Designing a minibinder against a bacterial hemerythrin domain-containing protein

Target, a hemerythrin domain-containing protein: MTPFPFSEREDMLHTEESESASEWSPATLHLVDEHERFRAKMAKWQKALEDSDDAERRRILRDIAAFLDGEVELHARKEDEVYFPALEPYHATLLMYEAHDLIRNEVASFKEALTAWERGELPFSKVQTALERVFTLLHDHFGEEELVYFPAAERNWSEAEKAEVWEKMQAFLRDESETQDTQNQQGGVKR

Starting binder: NEEAIKKFIEFFEEFLKTAEYLLELVKNTDDEKERKEYIFALVKFVRVEPKRIAYLAERMKKQ

Folding the sequences together gives this model.
């Protein structure tokens, strides 16, 4: 099936914009770097699924589910709790919060389909369709952030605001790590 | 049901507001490279958001 030509043109022109993006603040570059890593992982998994048997499919799909629940969810929370709230005084962000919620809902549907397929209750094609829906939403969302929202942040934020956002994102990551450690210790603390 | 409709309206209103803002950037920019960037931002936005809105509307109808 031939991809839409307009899509490919968009990607080529986006390459020229990446030179401008290299001048962006550390907080924005951090999020862009995560987008690129996520794109690479998704592409690798999609390719691997093309030539896999069911045992390998199960392993790959479980790795994907863990990725969606871990790295992707943490990325979205940094945006929801730090980045986009800091952008709100300058640019409406409701569509981004709603995009994250839609993605979360589709991740849940994918995980349900995965479980059903593992039980023999659903054909693999239905799991594949659910996964493709999640990846499409992520690709569109990442592109929209990079073309619309990240540039809006960089145009509007002062250097002090950029530094504060980055500091808050780094502090957010420390707080999440401490919360995870506390939950694990509480689960094991019976004498 | 009524709360879902209110949310859809808010979503659509914000889509229209942001699309209009991006179009104003296109119209008011003198630099050709920047104008191309704003055009691509607007095109990406207009391609992505209506698909997401349609998806949400279809889920409402099926519930």

Every structure and binding effect described here is predicted by computation, not measured.

1. What do F15W and E37Q do to the starting binder? Its Phe15 grazes target Leu95, and its Glu37 rests against target Glu17. The pair is computed to be strongly unfavorable. The altered binder cannot be placed reliably on the target, so contacts offer no explanation, and the starting sequence remains the working design.

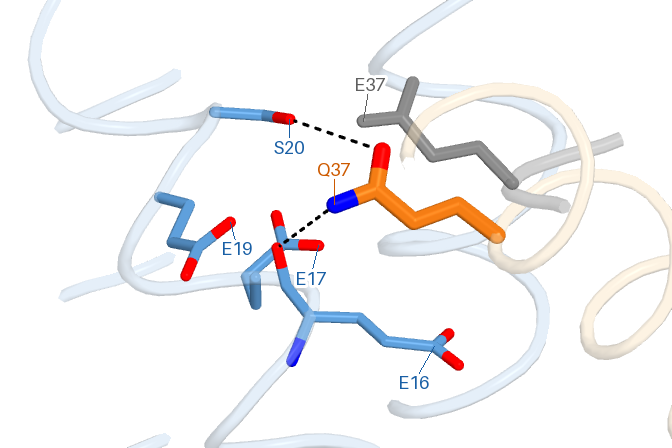
E37Q near target Glu16, Glu17, Glu19 and Ser20, with the old side chain gray, the new one orange and target residues blue. Dashes in these pictures mark polar contacts in a single prediction; the discussion ignores those that don't recur across predictions.

2. How do F11L and R52M fare? Binder Phe11 lies against target Leu95 and Glu98, while Arg52 touches target Ala99 and Leu102 and forms a salt bridge with Glu144. The combination is computed to be favorable and becomes the working design. Leu11 adds target Leu94 to its contacts, and Met52 settles against target Leu137, Asp140 and His141. Better nonpolar fit may outweigh the lost salt bridge, though neither change is tested alone.

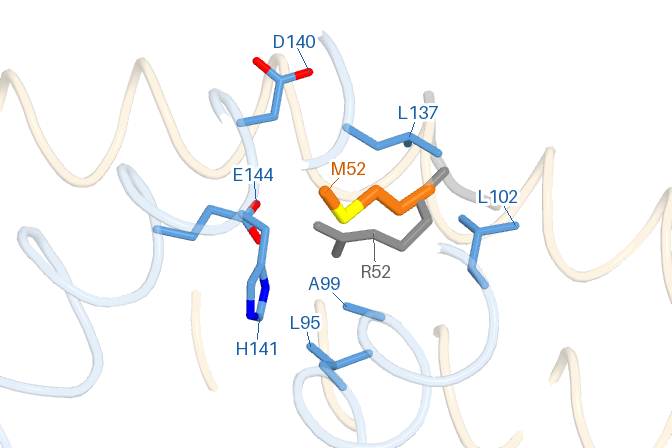
R52M among target Leu102, Leu137, Asp140, His141 and Glu144.

3. What follows from Y38K with Y55N? Binder Tyr38 brushes target Arg155, and Tyr55 covers target Leu102 and Leu137. This step is computed to be highly unfavorable and is dropped. The binder moves on the target, with Lys38 reaching target Leu147 and Asn55 finding no lasting partner. Asparagine may be too short to replace a ring against those leucines.

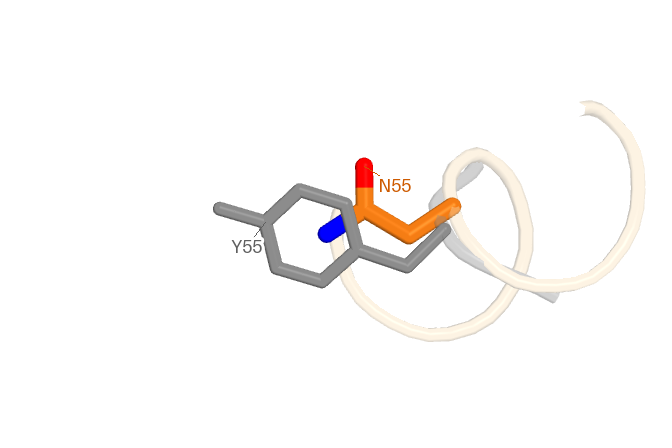
Y55N, with the old binder laid onto the new pose and no target residue near enough to draw.

4. Where do L11R and T18L lead? Binder Leu11 contacts target Leu94, Leu95 and Glu98, and Thr18 meets target His91. Together they are computed to be unfavorable, so the working design stands. Arg11 forms a salt bridge with target Glu98 but leaves Leu94, and Leu18 only skims the target. Binder Glu14 also loses hydrogen bonds to the backbone of target Leu94 and Leu95. The new charge pair probably cannot repay these losses.

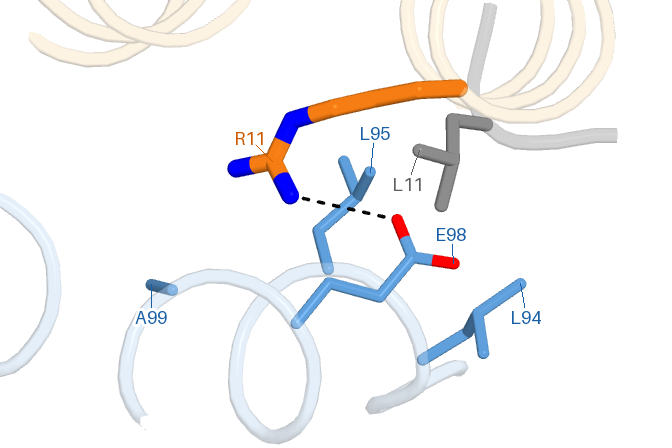
L11R beside target Leu94, Leu95, Glu98 and Ala99.

5. What happens with F45V and R47T? Binder Phe45 spans target Leu95, Glu144 and Val148, whereas Arg47 has no persistent contact. The result is computed to be unfavorable and is set aside. Val45 retains only target Val148, and Thr47 stays clear of the target. The likelier cause is position 45, where valine lacks the ring's reach.

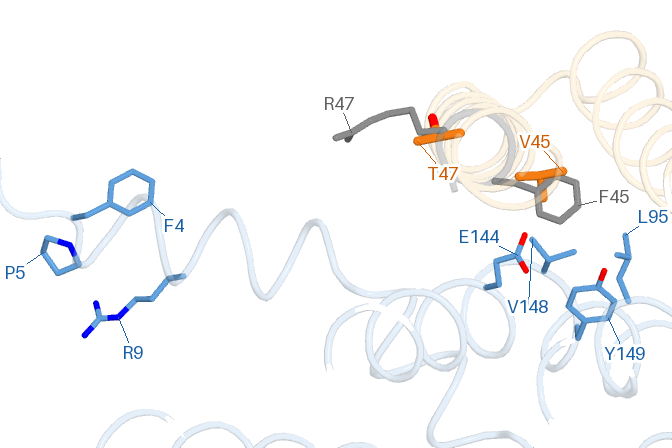
F45V and R47T, shown with target residues including Leu95, Glu144, Val148 and Tyr149.

6. How does the binder respond to F40L and E49L? Its Phe40 touches target Leu13 and Leu147. Its Glu49 contacts target Leu95 and has a backbone hydrogen bond with target Glu144, despite their like charges. Computed to be very unfavorable, the pair is discarded. The binder repositions, and neither leucine holds a contact. Losing Glu49's interactions may cost more than relieving the repulsion gains, though F40L could also contribute.

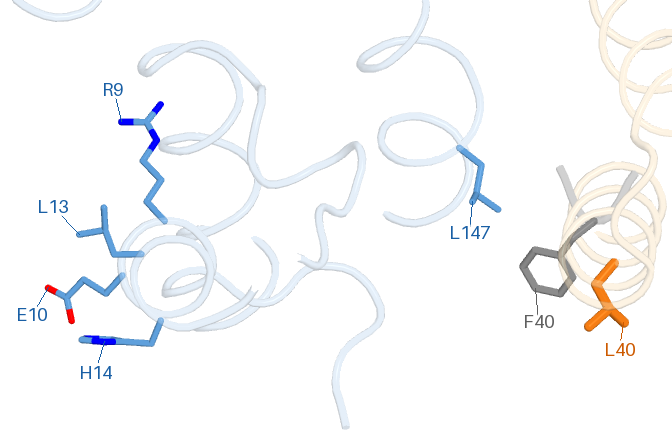
F40L near target Arg9, Leu13, His14 and Leu147.

7. What does L56K do on its own? Binder Leu56 sits against target Glu98 and Leu102. The change is computed to be favorable and is carried forward. Lys56 keeps those contacts, forms salt bridges with target Glu98 and Asp101, and hydrogen-bonds to the Glu98 backbone. Lysine probably suits this spot because its hydrocarbon stem can lie along the leucine while its positive tip reaches the acids.

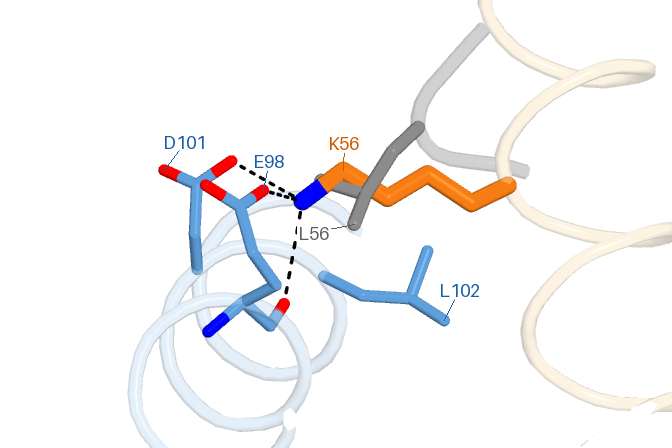
L56K with target Glu98, Asp101 and Leu102.

8. What comes of V48N and R59Y? Binder Val48 rests on target Asp140 and Glu144. Arg59 has a salt bridge to target Glu106 and a hydrogen bond to Ser109, though the positive target Arg133 is close. The step is computed to be unfavorable and is not kept. Asn48 adds a hydrogen bond to target Glu144, while Tyr59 turns to target Leu102 and Asn105. Giving up the arginine's polar partners plausibly outweighs those gains.

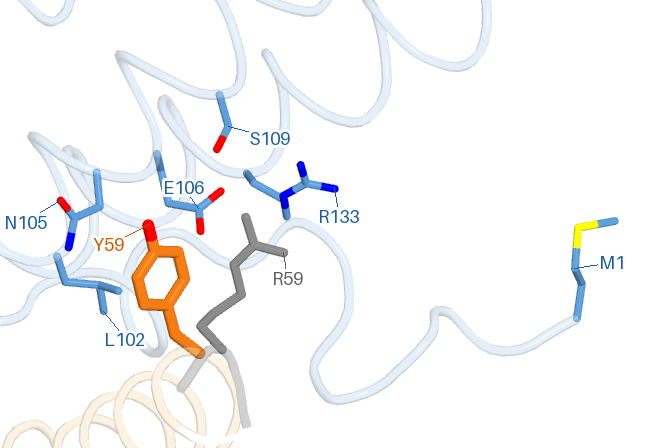
R59Y near target Leu102, Asn105, Glu106, Ser109 and Arg133.

9. And E49P together with R59E? Binder Glu49 touches target Leu95 and Glu144, and Arg59 engages target Glu106 and Ser109. These changes are computed to be strongly unfavorable, leaving the working design as it is. Pro49 retains only a contact with target Glu144. Glu59 hydrogen-bonds to target Asn105 but puts negative charge beside Glu106, which binder Tyr55 also releases. Repulsion and a helix strained by proline are both plausible causes.

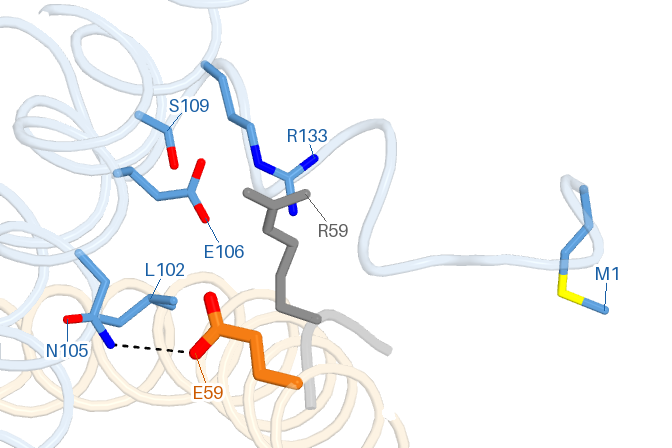
R59E near target Asn105, Glu106, Ser109 and Arg133.

10. What is the effect of F40Y with K56F? Binder Phe40 leans on target Leu147, and Lys56 pairs with target Glu98 and Asp101. The effect is computed to be unfavorable, and both changes are dropped. Tyr40 preserves the Leu147 contact, but Phe56 makes no stable contact at all. The missing salt bridges are the likely cost, in keeping with step 7.

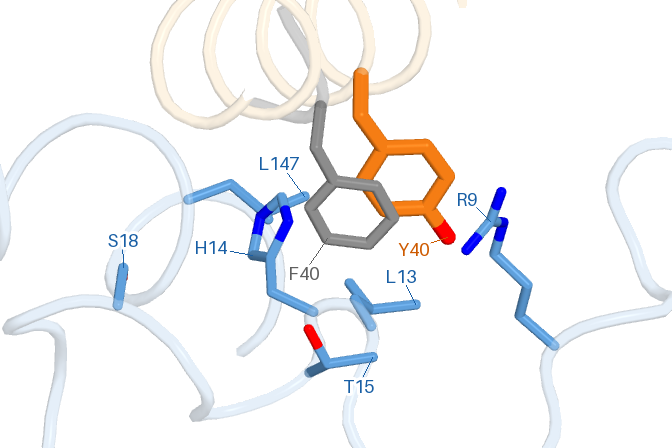
F40Y with target Leu13, His14, Thr15 and Leu147.

11. How do F40K and K44Y play out? Binder Phe40 and Lys44 both touch target Leu147. This pair is computed to be favorable and joins the working design. Both new residues keep that contact, and Tyr44 also lies over target Gly143 and Glu144 and hydrogen-bonds to the backbone of Asp140. Glycine has no side chain, which probably leaves room for a ring against the target helix. The separate contributions remain untested.

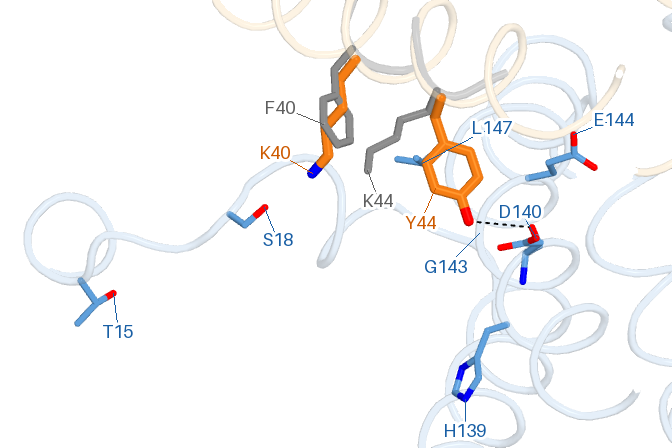
K44Y and F40K, shown with target residues including Asp140, Gly143, Glu144 and Leu147.

12. What about K7R and Y55H? Binder Lys7 forms a salt bridge with target Glu98, while Tyr55 touches target Leu102 and hydrogen-bonds to Glu106 and Arg133. The step is computed to be roughly neutral, so nothing is adopted. Arg7 keeps the salt bridge. His55 retains target Leu102 and the Glu106 hydrogen bond, and trades Arg133 for Leu137. Another polar ring seems able to do much of the tyrosine's work.

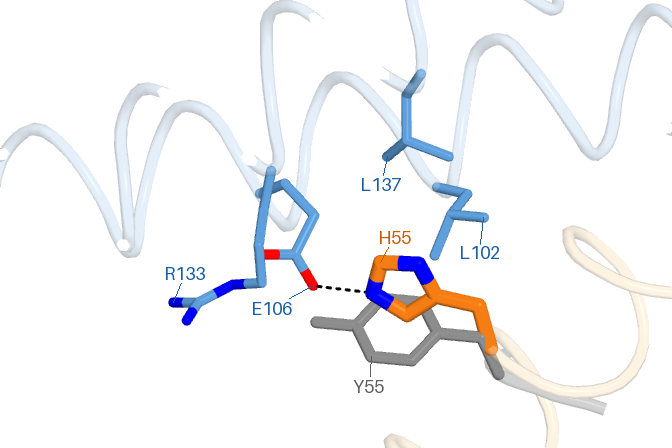
Y55H among target Leu102, Glu106, Arg133 and Leu137.

13. What results from E14M and F45K? Binder Glu14 contacts target Leu95, and Phe45 bridges target Leu95, Glu144 and Val148. The outcome is computed to be unfavorable, and the working design holds. Met14 extends to target Ala92 and Leu94, but Lys45 only brushes the ring's former partners. A slender, charged side chain probably fills this largely nonpolar patch poorly, even with an acid nearby.

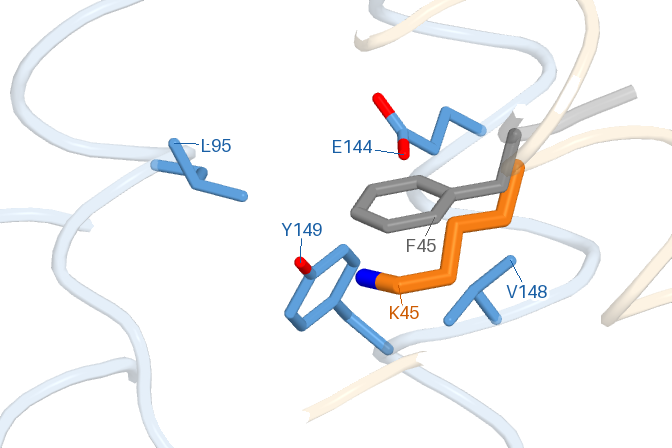
F45K beside target Leu95, Glu144, Val148 and Tyr149.

14. How do K7M and Y38E compare with the working design? Binder Lys7 pairs with target Glu98, and Tyr38 lightly touches target Arg155. Their replacement is computed to make little difference and is not retained. Met7 still rests on target Glu98 without a salt bridge, and Glu38 has no settled contact. Both original interactions appear dispensable, although new contacts from binder Glu14 to target Ala92 and Leu94 may compensate.

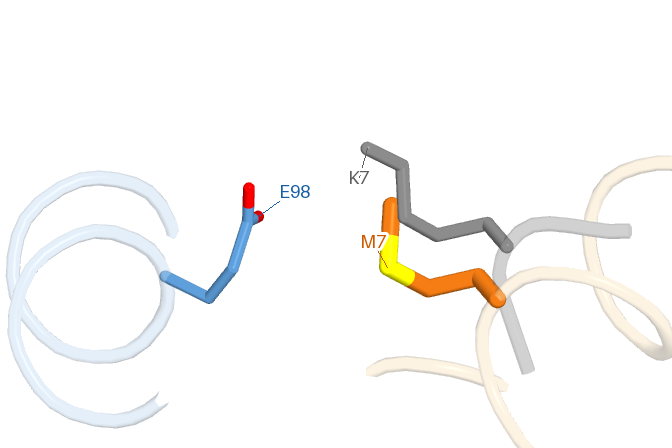
K7M next to target Glu98.

15. Where do E14H and F45P take the design? Binder Glu14 and Phe45 both touch target Leu95, and the ring also reaches Glu144 and Val148. The pair is computed to be severely unfavorable and is rejected. His14 meets target Leu94 instead, and Pro45 keeps Glu144 and Val148, so neither covers Leu95. Proline also lacks the amide hydrogen used in helical bonding and may distort the binder's second helix.

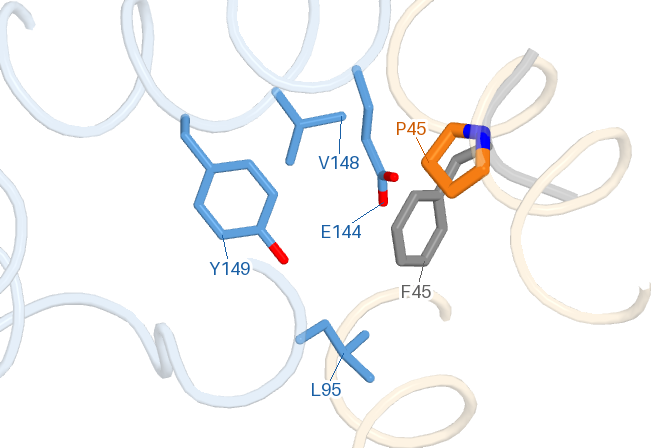
F45P with target Leu95, Glu144, Val148 and Tyr149.

16. What do F45L and M52N bring? Binder Phe45 lies across target Leu95, Glu144 and Val148, and Met52 against target Leu137, Asp140 and His141. Computed to be unfavorable, these changes are left out. Leu45 merely grazes target Glu144 and Val148, while Asn52 abandons the methionine's site for target Leu102. Both replacements may be too small to fill the vacated space.

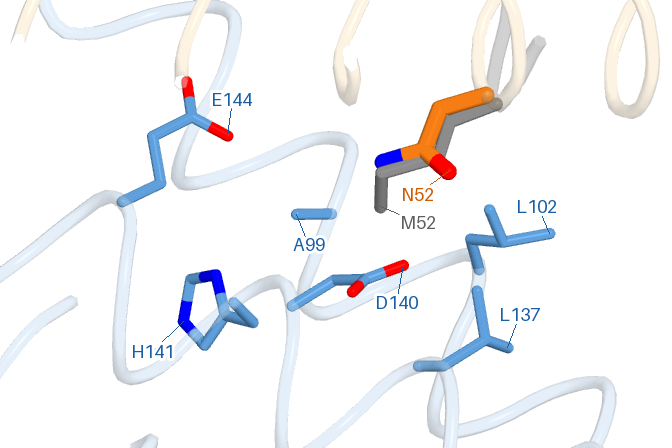
M52N near target Leu102, Leu137, Asp140 and His141.

The best design is the one from step 11, carrying F11L, F40K, K44Y, R52M and L56K. Its changes are computed to be strongly favorable relative to the start, and its interface is predicted with confidence.

Final binder: NEEAIKKFIELFEEFLKTAEYLLELVKNTDDEKERKEYIKALVYFVRVEPKMIAYKAERMKKQ

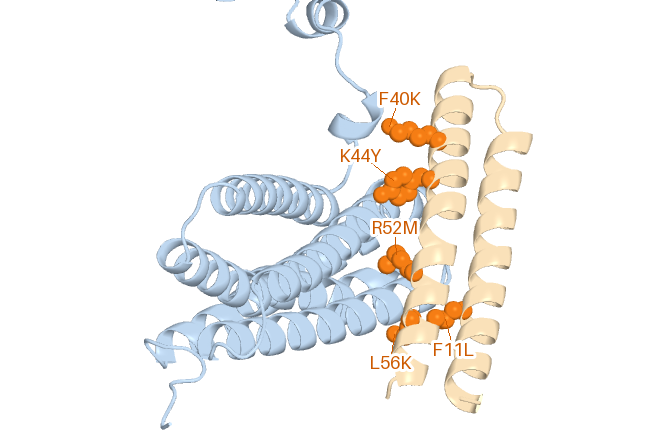
The whole final complex, with the target pale blue, the binder pale orange and side chains that differ from the start as orange spheres.

What does this target want from a binder? The predictions favor nonpolar coverage at the center of the site. Binder Phe45 spans target Leu95 and Val148, Leu11 covers target Leu94 and Leu95, and Met52 reaches target Leu137 and His141. They also favor polar rings: Tyr44 over target Gly143, and tyrosine or perhaps histidine at binder position 55 against target Leu102 and Glu106.

Long positive side chains are favored beside the target's acids, with binder Lys56 facing Glu98 and Asp101, and Arg59 facing Glu106. Only L56K is tested alone, so the other preferences are inferred from paired changes. Binder positions 7 and 38 appear more tolerant.

The predictions argue against smaller or charged replacements for binder Phe45, asparagine at binder positions 52 or 55, and negative charge beside target Glu106. They also discourage proline in the binder's second helix and replacing its Glu49 with leucine, even though that glutamate sits near a like charge.